Target, an ankyrin repeat domain-containing protein from Acinetobacter: MKLLNLNMGIITSDSIKNPLFTAIYRGNLDIVKILIKHGVNYRVAYTGDYAENLDAEAFALERGEREIANYLHSLKKQDHLL

Starting antibody Fv: VH: QVQLQESGPGLVKPSETLSLTCTVSGGSVDDDDAAWGWIRQPPGKGLEWIGSIVTGRSTLYNPSLKSRVTISVDTSKNQFSLKMNSMTAADTAVYYCARSDYIYDSSGKIISQQPFDYWGQGTLVTVSS VL: QSALTQPPSVSGAPGQRVAISCTGSSAYIGPDNYVHWYQQLPRTAPKLLIYGNSKRPSGVPDRFSGSQSGTSASLVITGLQPEDEADYFCQSTDRDIFVVVFGTGTKVTVL

Backbone model:
Amino acid sequence: MKLLNLNMGIITSDSIKNPLFTAIYRGNLDIVKILIKHGVNYRVAYTGDYAENLDAEAFALERGEREIANYLHSLKKQDHLL
Amino acid sequence: QVQLQESGPGLVKPSETLSLTCTVSGGSVDDDDAAWGWIRQPPGKGLEWIGSIVTGRSTLYNPSLKSRVTISVDTSKNQFSLKMNSMTAADTAVYYCARSDYIYDSSGKIISQQPFDYWGQGTLVTVSS
Amino acid sequence: QSALTQPPSVSGAPGQRVAISCTGSSAYIGPDNYVHWYQQLPRTAPKLLIYGNSKRPSGVPDRFSGSQSGTSASLVITGLQPEDEADYFCQSTDRDIFVVVFGTGTKVTVL
């Protein structure tokens, strides 16, 4: 729980309320997949002092989480086709 | 090979808005594996990062500048742009556009953290009363 | 004031070794940060010289090497040549807020 109380930089109250950003911050692809299967919104984006429209895929890439970023990319592409 | 070219006015009056465009050739501005940045350098001084467009058109900003900066992309022209409001003499600098590829180590981890390996030639912007 | 401090200048004779330090807080230089280095010749754009602490882009000679330890990074030039006379900048990024910073810059003079 201490990591969920990180500074307000990129992790805001809105991103903290969406546990997907926390799972990405920790680099846990298995938890990311579980959250998506349970309907967590992967399109939530952060705008603040350091970023505009920073969504989960972009956050994963900037965190260096290649597998997580690729997984989220595939979900966005799949939704676009449907 | 990717090439970048800055264009825009070389002279801006105080309090006015700077508008610069970077034209990309030899690659796509819509590439998911790249970040597109603006960096400036006051004459005889160091480099200052302004901001970057990253994947999905998310934008990262230098927080000291964000309140007056907008970075945007135009995929139909293969360009990305910088607007900076409320220009002052302290904003006189060479402005560069640059590209950073996402780069991976041998374990597959991204070491992106914006290593800019493609740069425009730079354009001097003077803010003069 | 820059978050990354470099010596203003270093010098060496042809064939010698010079080293350039880049020092910052743990927010910018540490185990999870990657440091990049740029060479800037007079009136030209910076050129990426070292990325990811120690990796060389294609075309950069192996006499350029980078390393990182603690809150400091280092660029080493061995076999110094007249064309190495330039300004050199380090770069790092805060891992949590993704703010990119450049070092204060170092002028290398070849004697």
């Amino acid at each position: 729980m201490k990591l969920l109380n990180l500074n307000m930089g990129i992790i805001t109250s809105d991103s903290i309320k969406n546990p997907l950003f926390t799972a990405i911050y920790r680099g846990n692809l298995d938890i990311v997949k579980i959250l998506i299967k349970h309907g967590v919104n992967y399109r939530v984006a952060y705008t603040g002092d350091y970023a505009e429209n920073l969504d989960a895929e972009a956050f994963a890439l900037e965190r260096g989480e290649r597998e997580i970023a690729n997984y989220l990319h595939s979900l966005k592409k799949q939704d676009h086709l449907l | 090979q990717v090439q970048l070219q800055e264009s825009g006015p070389g002279l801006v009056k105080p309090s006015e808005t700077l508008s610069l465009t970077c034209t990309v050739s030899g690659g796509s501005v819509d590439d998911d594996d790249a970040a597109w940045g603006w960096i400036r350098q006051p004459p005889g001084k160091g480099l200052e990062w302004i901001g970057s467009i990253v994947t999905g058109r998310s934008t990262l900003y230098n927080p000291s500048l964000k309140s007056r900066v907008t970075i945007s992309v135009d995929t139909s022209k293969n360009q990305f742009s910088l607007k900076m409001n409320s220009m002052t003499a302290a904003d006189t600098a060479v402005y560069y556009c640059a590209r950073s590829d996402y780069i991976y180590d041998s374990s597959g981890k991204i070491i992106s953290q914006q290593p800019f390996d493609y740069w425009g030639q730079g354009t001097l912007v003077t803010v003069s009363s | 004031q820059s978050a990354l401090t470099q010596p203003p200048s270093v010098s060496g004779a042809p064939g010698q070794r010079v080293a350039i330090s880049c020092t910052g807080s743990s927010a910018y230089i540490g185990p999870d940060n990657y440091v990049h280095w740029y060479q800037q010749l007079p009136r030209t754009a910076p050129k990426l010289l070292i990325y990811g602490n120690s990796k060389r882009p294609s075309g950069v000679p192996d006499r350029f090497s980078g390393s990182q330890s603690g809150t400091s990074a280092s660029l080493v030039i061995t076999g110094l040549q007249p064309e190495d006379e330039a300004d050199y900048f380090c770069q790092s990024t805060d891992r949590d807020i993704f703010v990119v910073v450049f070092g204060t810059g170092t002028k290398v003079t070849v004697l």

The site centred on a helical face of the target (A58 to R63), flanked by Y25, R66 and the Y50–E52 strand. The binder's CDR-H2 paired with the strand, while CDR-H3 and CDR-L3 lay against the helical face. Binder residues carry H: (heavy) or L: (light), numbered sequentially along each chain; unprefixed residues are the target's.

All structures and binding changes were computed, not measured. Each design was compared with the reference, the best design up to that point.

## Design 1

Y to T at position H:102 was paired with I to V at L:97. H:Y102 had packed on L61 and hydrogen-bonded to E62; L:I97 had rested on Y50. Predicted affinity was neither raised nor lowered. H:T102 made no steady contact, while L:V97 touched K2, L3 and Y50. Either the tyrosine was dispensable or the substitutions offset each other.

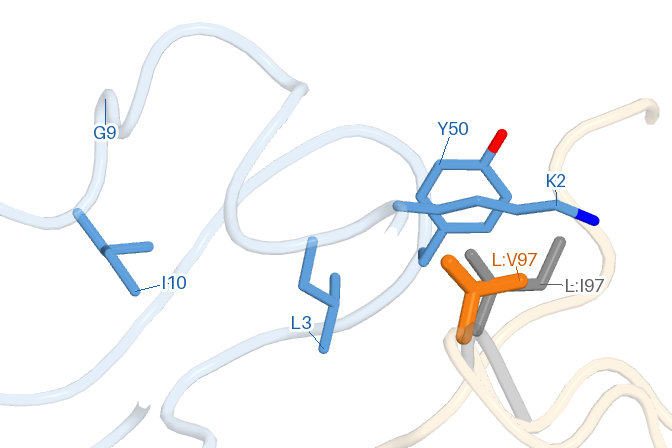
I to V at L:97 near K2, L3 and Y50, with the old side chain gray, the new one orange and target residues blue. The close-ups each come from a single predicted structure, whose polar contacts are dashed; some don't hold up in repeat predictions, and the text doesn't count them.

## Design 2

H:Y104 had lain against R66, and L:F98 against L54, F59, E62 and R63. When Y to F at H:104 and F to Y at L:98 were introduced, the modelled complex was weaker. No reliable pose emerged, so contacts could not explain the loss.

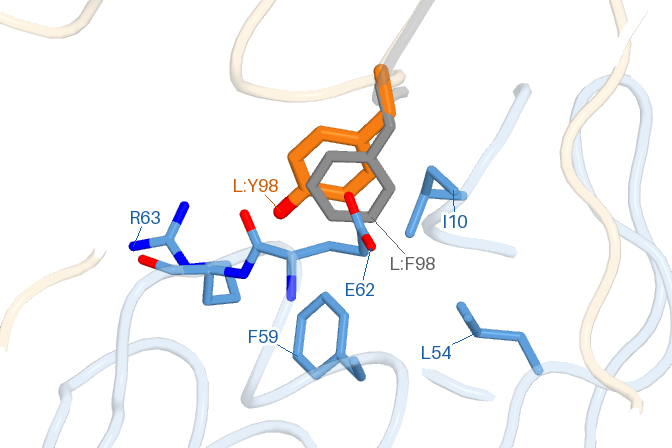
F to Y at L:98, with L54, F59, E62 and R63.

## Design 3

F to Y at L:98 was next combined with D to K at L:96, whose aspartate had hydrogen-bonded to Y25 and formed a salt bridge with R63. Predicted binding went down. L:K96 made only a backbone hydrogen bond with G9, and L:Y98 touched I10 and R63, leaving L54, F59 and E62. Both a positive charge near R63 and a hydroxyl in a partly hydrophobic patch were plausible costs.

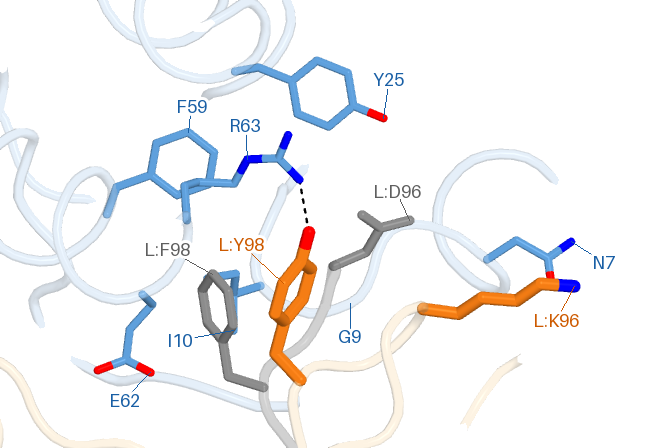
F to Y at L:98 and D to K at L:96, with Y25, F59, E62 and R63.

## Design 4

T to N at H:59, a backbone partner of E52, accompanied I to F at L:97, beside Y50. Computed affinity stayed about level. H:N59 kept the backbone bond and added another hydrogen bond to E52; L:F97 covered M8 and Y50. Backbone pairing and an adaptable hydrophobic contact probably explained the tolerance.

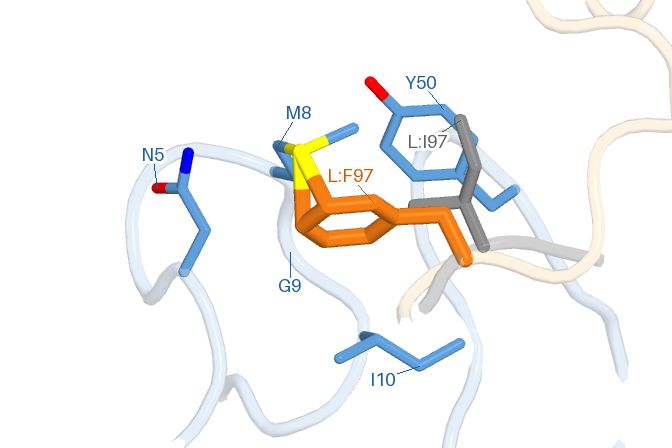
I to F at L:97, with M8 and Y50.

## Design 5

H:R57, in CDR-H2, had only grazed N53. With R to G at this position, the predicted complex was tighter, and the design became the reference. Glycine made no steady contact, but H:L60 now packed on L54. Its backbone freedom may have let the loop settle against the target.

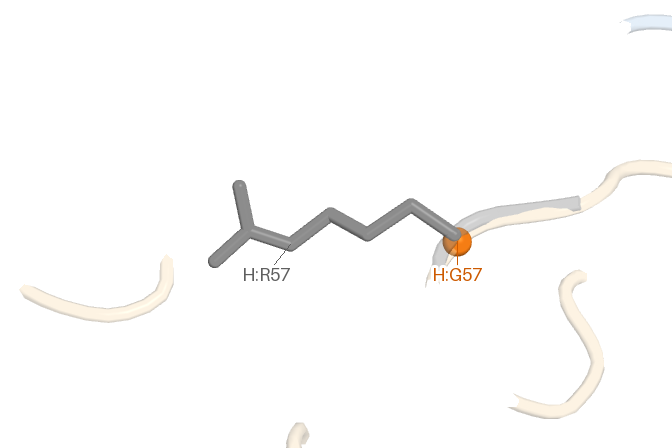
R to G at H:57, with no target residue close enough to draw.

## Design 6

G to S at H:56 replaced a residue with no steady target contact. Predicted binding stayed put. The serine hydrogen-bonded to E57 and K76, but such bonds may barely repay the cost of displacing water.

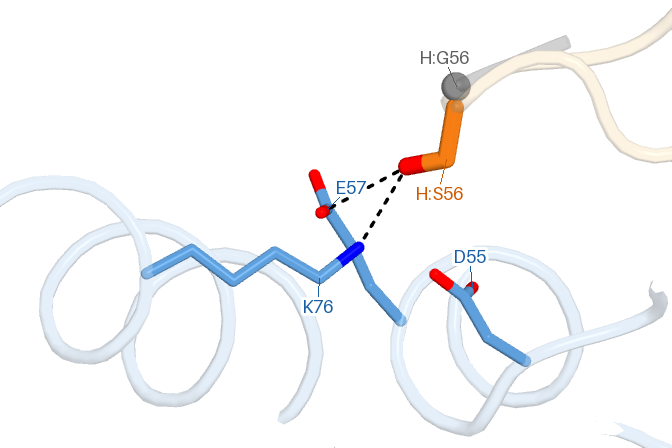
G to S at H:56, with D55, E57 and K76.

## Design 7

G to S at H:56 was joined by I to S at H:110, which had packed on L61 and G64. Relative to the reference, modelled affinity was essentially unchanged. H:S56 again bonded to E57 and K76, while H:S110 retained only G64, suggesting that its position's contact with L61 contributed little.

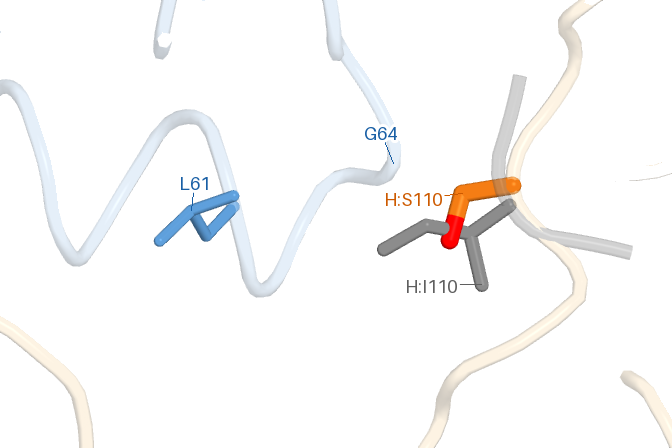
I to S at H:110, with L61 and G64.

## Design 8

H:Y102 had contacted L61 and E62, and H:G108 had brushed R66. When Y to W at H:102 and G to S at H:108 were introduced, the computed complex was weaker. The tryptophan lay on L61 and R66 without bonding to E62, the serine remained marginal, and H:T55 left A58. Since threonine had also lost the E62 bond without a net penalty, tryptophan's bulk or the loss of glycine's flexibility seemed likelier causes.

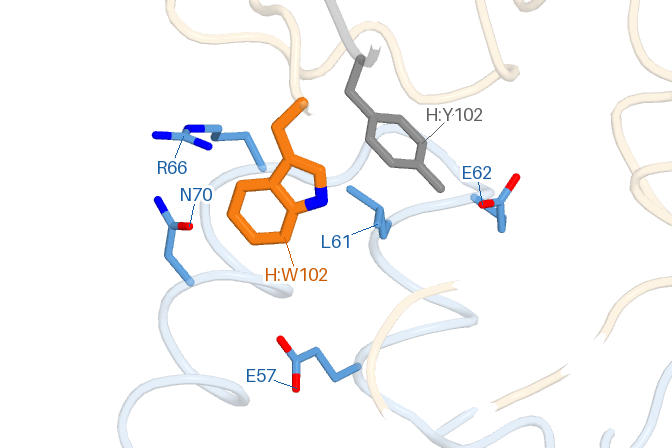
Y to W at H:102, with L61, E62 and R66.

## Design 9

A to S at H:35 altered a CDR-H1 residue that lacked steady contact with the target. Predicted binding held level. Serine likewise stayed clear of the target, consistent with a small change outside the interface.

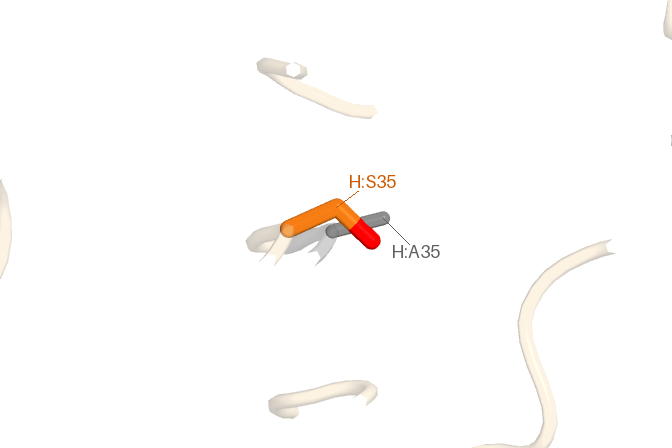
A to S at H:35, with no target residue close enough to draw.

## Design 10

K to R at H:109, previously without a steady partner, came with F to V at L:98, which had covered L54, F59, E62 and R63. Predicted affinity was lowered. The pose shifted: H:R109 formed a salt bridge with E67, but L:V98 no longer reached L54, and CDR-H3 lost packing on E62, G64 and R66. Valine may have been too small to seat the binder, although its effect was not isolated.

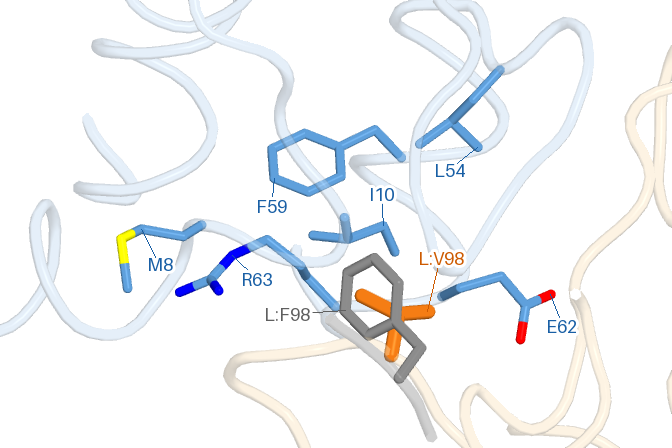
F to V at L:98, with L54, F59, E62 and R63.

## Design 11

Neither H:G56 nor H:P115 had steadily touched the target. When G to S at H:56 and P to S at H:115 were introduced, the modelled complex was tighter, and both were carried forward. Neither serine made steady contact, yet hydrogen bonds appeared from H:D32 to H73, H:Y104 to R66 and H:Q113 to the E62 backbone. As H:S56 alone had been neutral, removing the proline probably helped CDR-H3 rearrange, perhaps in concert with it.

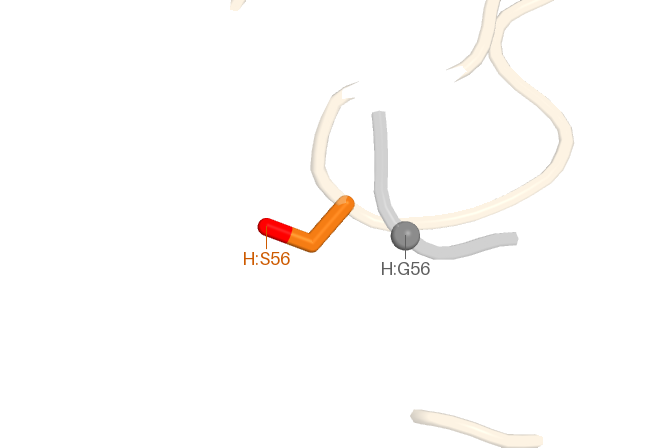
G to S at H:56, with no target residue close enough to draw.

## Design 12

A to S at H:35, away from the target, was paired with Y to V at H:104, which had packed on and hydrogen-bonded to R66. Predicted binding went up, and this design became the reference. H:V104 still packed on R66, which gained a salt bridge with H:D33, while H:K109 gained packing on E65. H:S35 remained out of contact and had earlier been neutral alone, suggesting that the smaller valine made room for the charge pair.

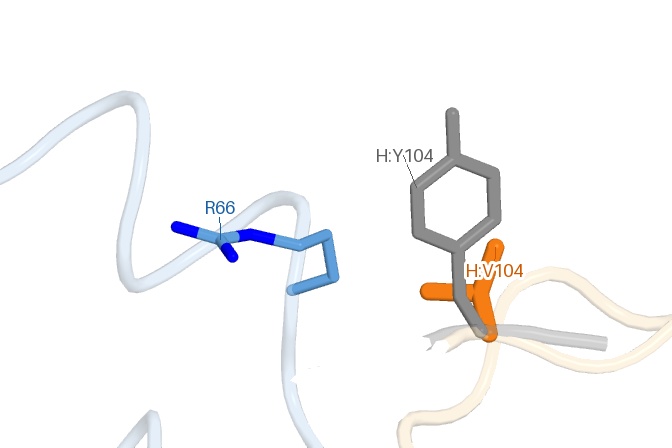
Y to V at H:104, with R66.

## Design 13

S to G at H:58 and K to R at H:109 replaced, respectively, a hydrogen-bond partner of the N53 and D55 backbones and a salt-bridge partner of E65. Computed affinity was neither raised nor lowered. H:G58 only skimmed E52 and N53, but H:S56 bonded to D55 and K76, possibly compensating. H:R109 preserved the salt bridge and also bonded to the R63 backbone.

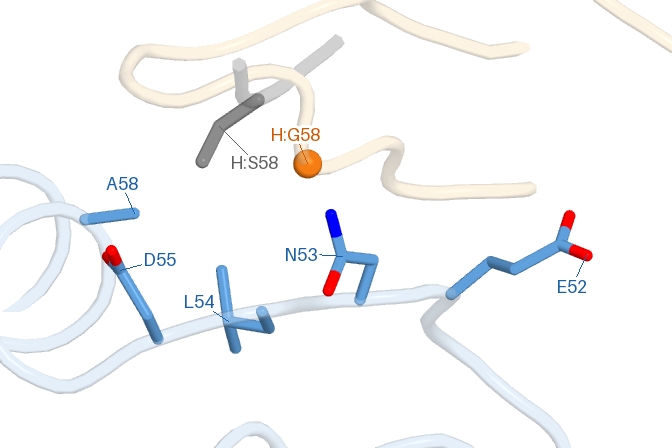
S to G at H:58, with E52, N53 and D55.

## Design 14

H:Y61 had paired with the Y50 backbone and hydrogen-bonded to E52; H:Q114 had bonded to E62. With Y to L at H:61 and Q to N at H:114, the predicted complex was little different. Leucine kept the backbone pairing and packed on E52, and asparagine still reached E62. The main chain at H:61 apparently mattered more than the hydroxyl.

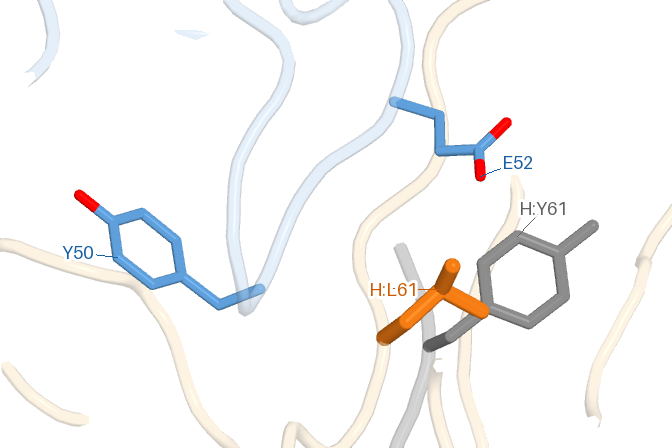
Y to L at H:61, with Y50 and E52.

## Design 15

V to Y at H:54, which had packed on A58 and E62, was combined with L to V at H:60, which had packed on L54 and E62. Predicted binding went down, so neither was kept. H:Y54 retained its contacts and hydrogen-bonded to E62, while H:Y102 lost its own bond there. H:V60 made only glancing contacts. Lost leucine packing or crowding around E62 could have been responsible.

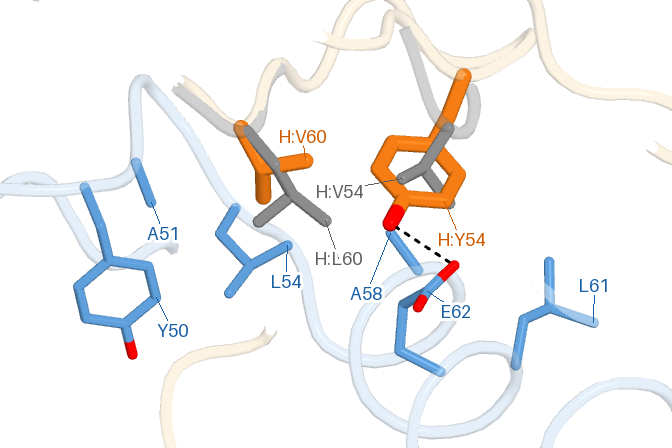
V to Y at H:54 and L to V at H:60, with L54, A58 and E62.

## Final design and target preferences

The best overall was design 12: VH: QVQLQESGPGLVKPSETLSLTCTVSGGSVDDDDASWGWIRQPPGKGLEWIGSIVTSGSTLYNPSLKSRVTISVDTSKNQFSLKMNSMTAADTAVYYCARSDYIVDSSGKIISQQSFDYWGQGTLVTVSS VL: QSALTQPPSVSGAPGQRVAISCTGSSAYIGPDNYVHWYQQLPRTAPKLLIYGNSKRPSGVPDRFSGSQSGTSASLVITGLQPEDEADYFCQSTDRDIFVVVFGTGTKVTVL

It carried five heavy-chain substitutions: A to S at H:35, G to S at H:56, R to G at H:57, Y to V at H:104 and P to S at H:115. Its interface was modelled confidently, and its predicted binding far exceeded that of the start.

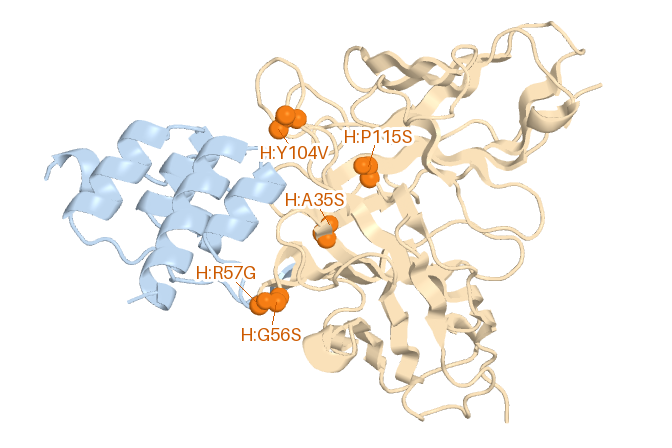
The final complex, target pale blue and binder pale orange, with side chains that differ from the start as orange spheres.

The predictions favored backbone pairing of H:59 and H:61 with the Y50–E52 strand, where side chains could vary, and hydrophobic cover of L54, A58 and F59 by H:L60, H:V54 and L:F98. Around this core, the preferred design placed acidic H:D33 at R66, basic H:K109 at E65, and hydrogen-bonding residues at E62 (H:Y102, H:Q113, H:Q114), Y25 (L:D96) and H73 (H:D32). Glycine suited H:57, as apparently did a compact hydrophobic residue at H:104 and serine instead of proline at H:115. L:97 accepted hydrophobic residues of several sizes.

The predictions disfavored every design replacing L:F98, as well as those with lysine at L:96, tryptophan at H:102 alongside serine at H:108, or tyrosine at H:54 alongside valine at H:60. These substitutions were tested only in pairs, so they marked combinations to avoid rather than established individual penalties.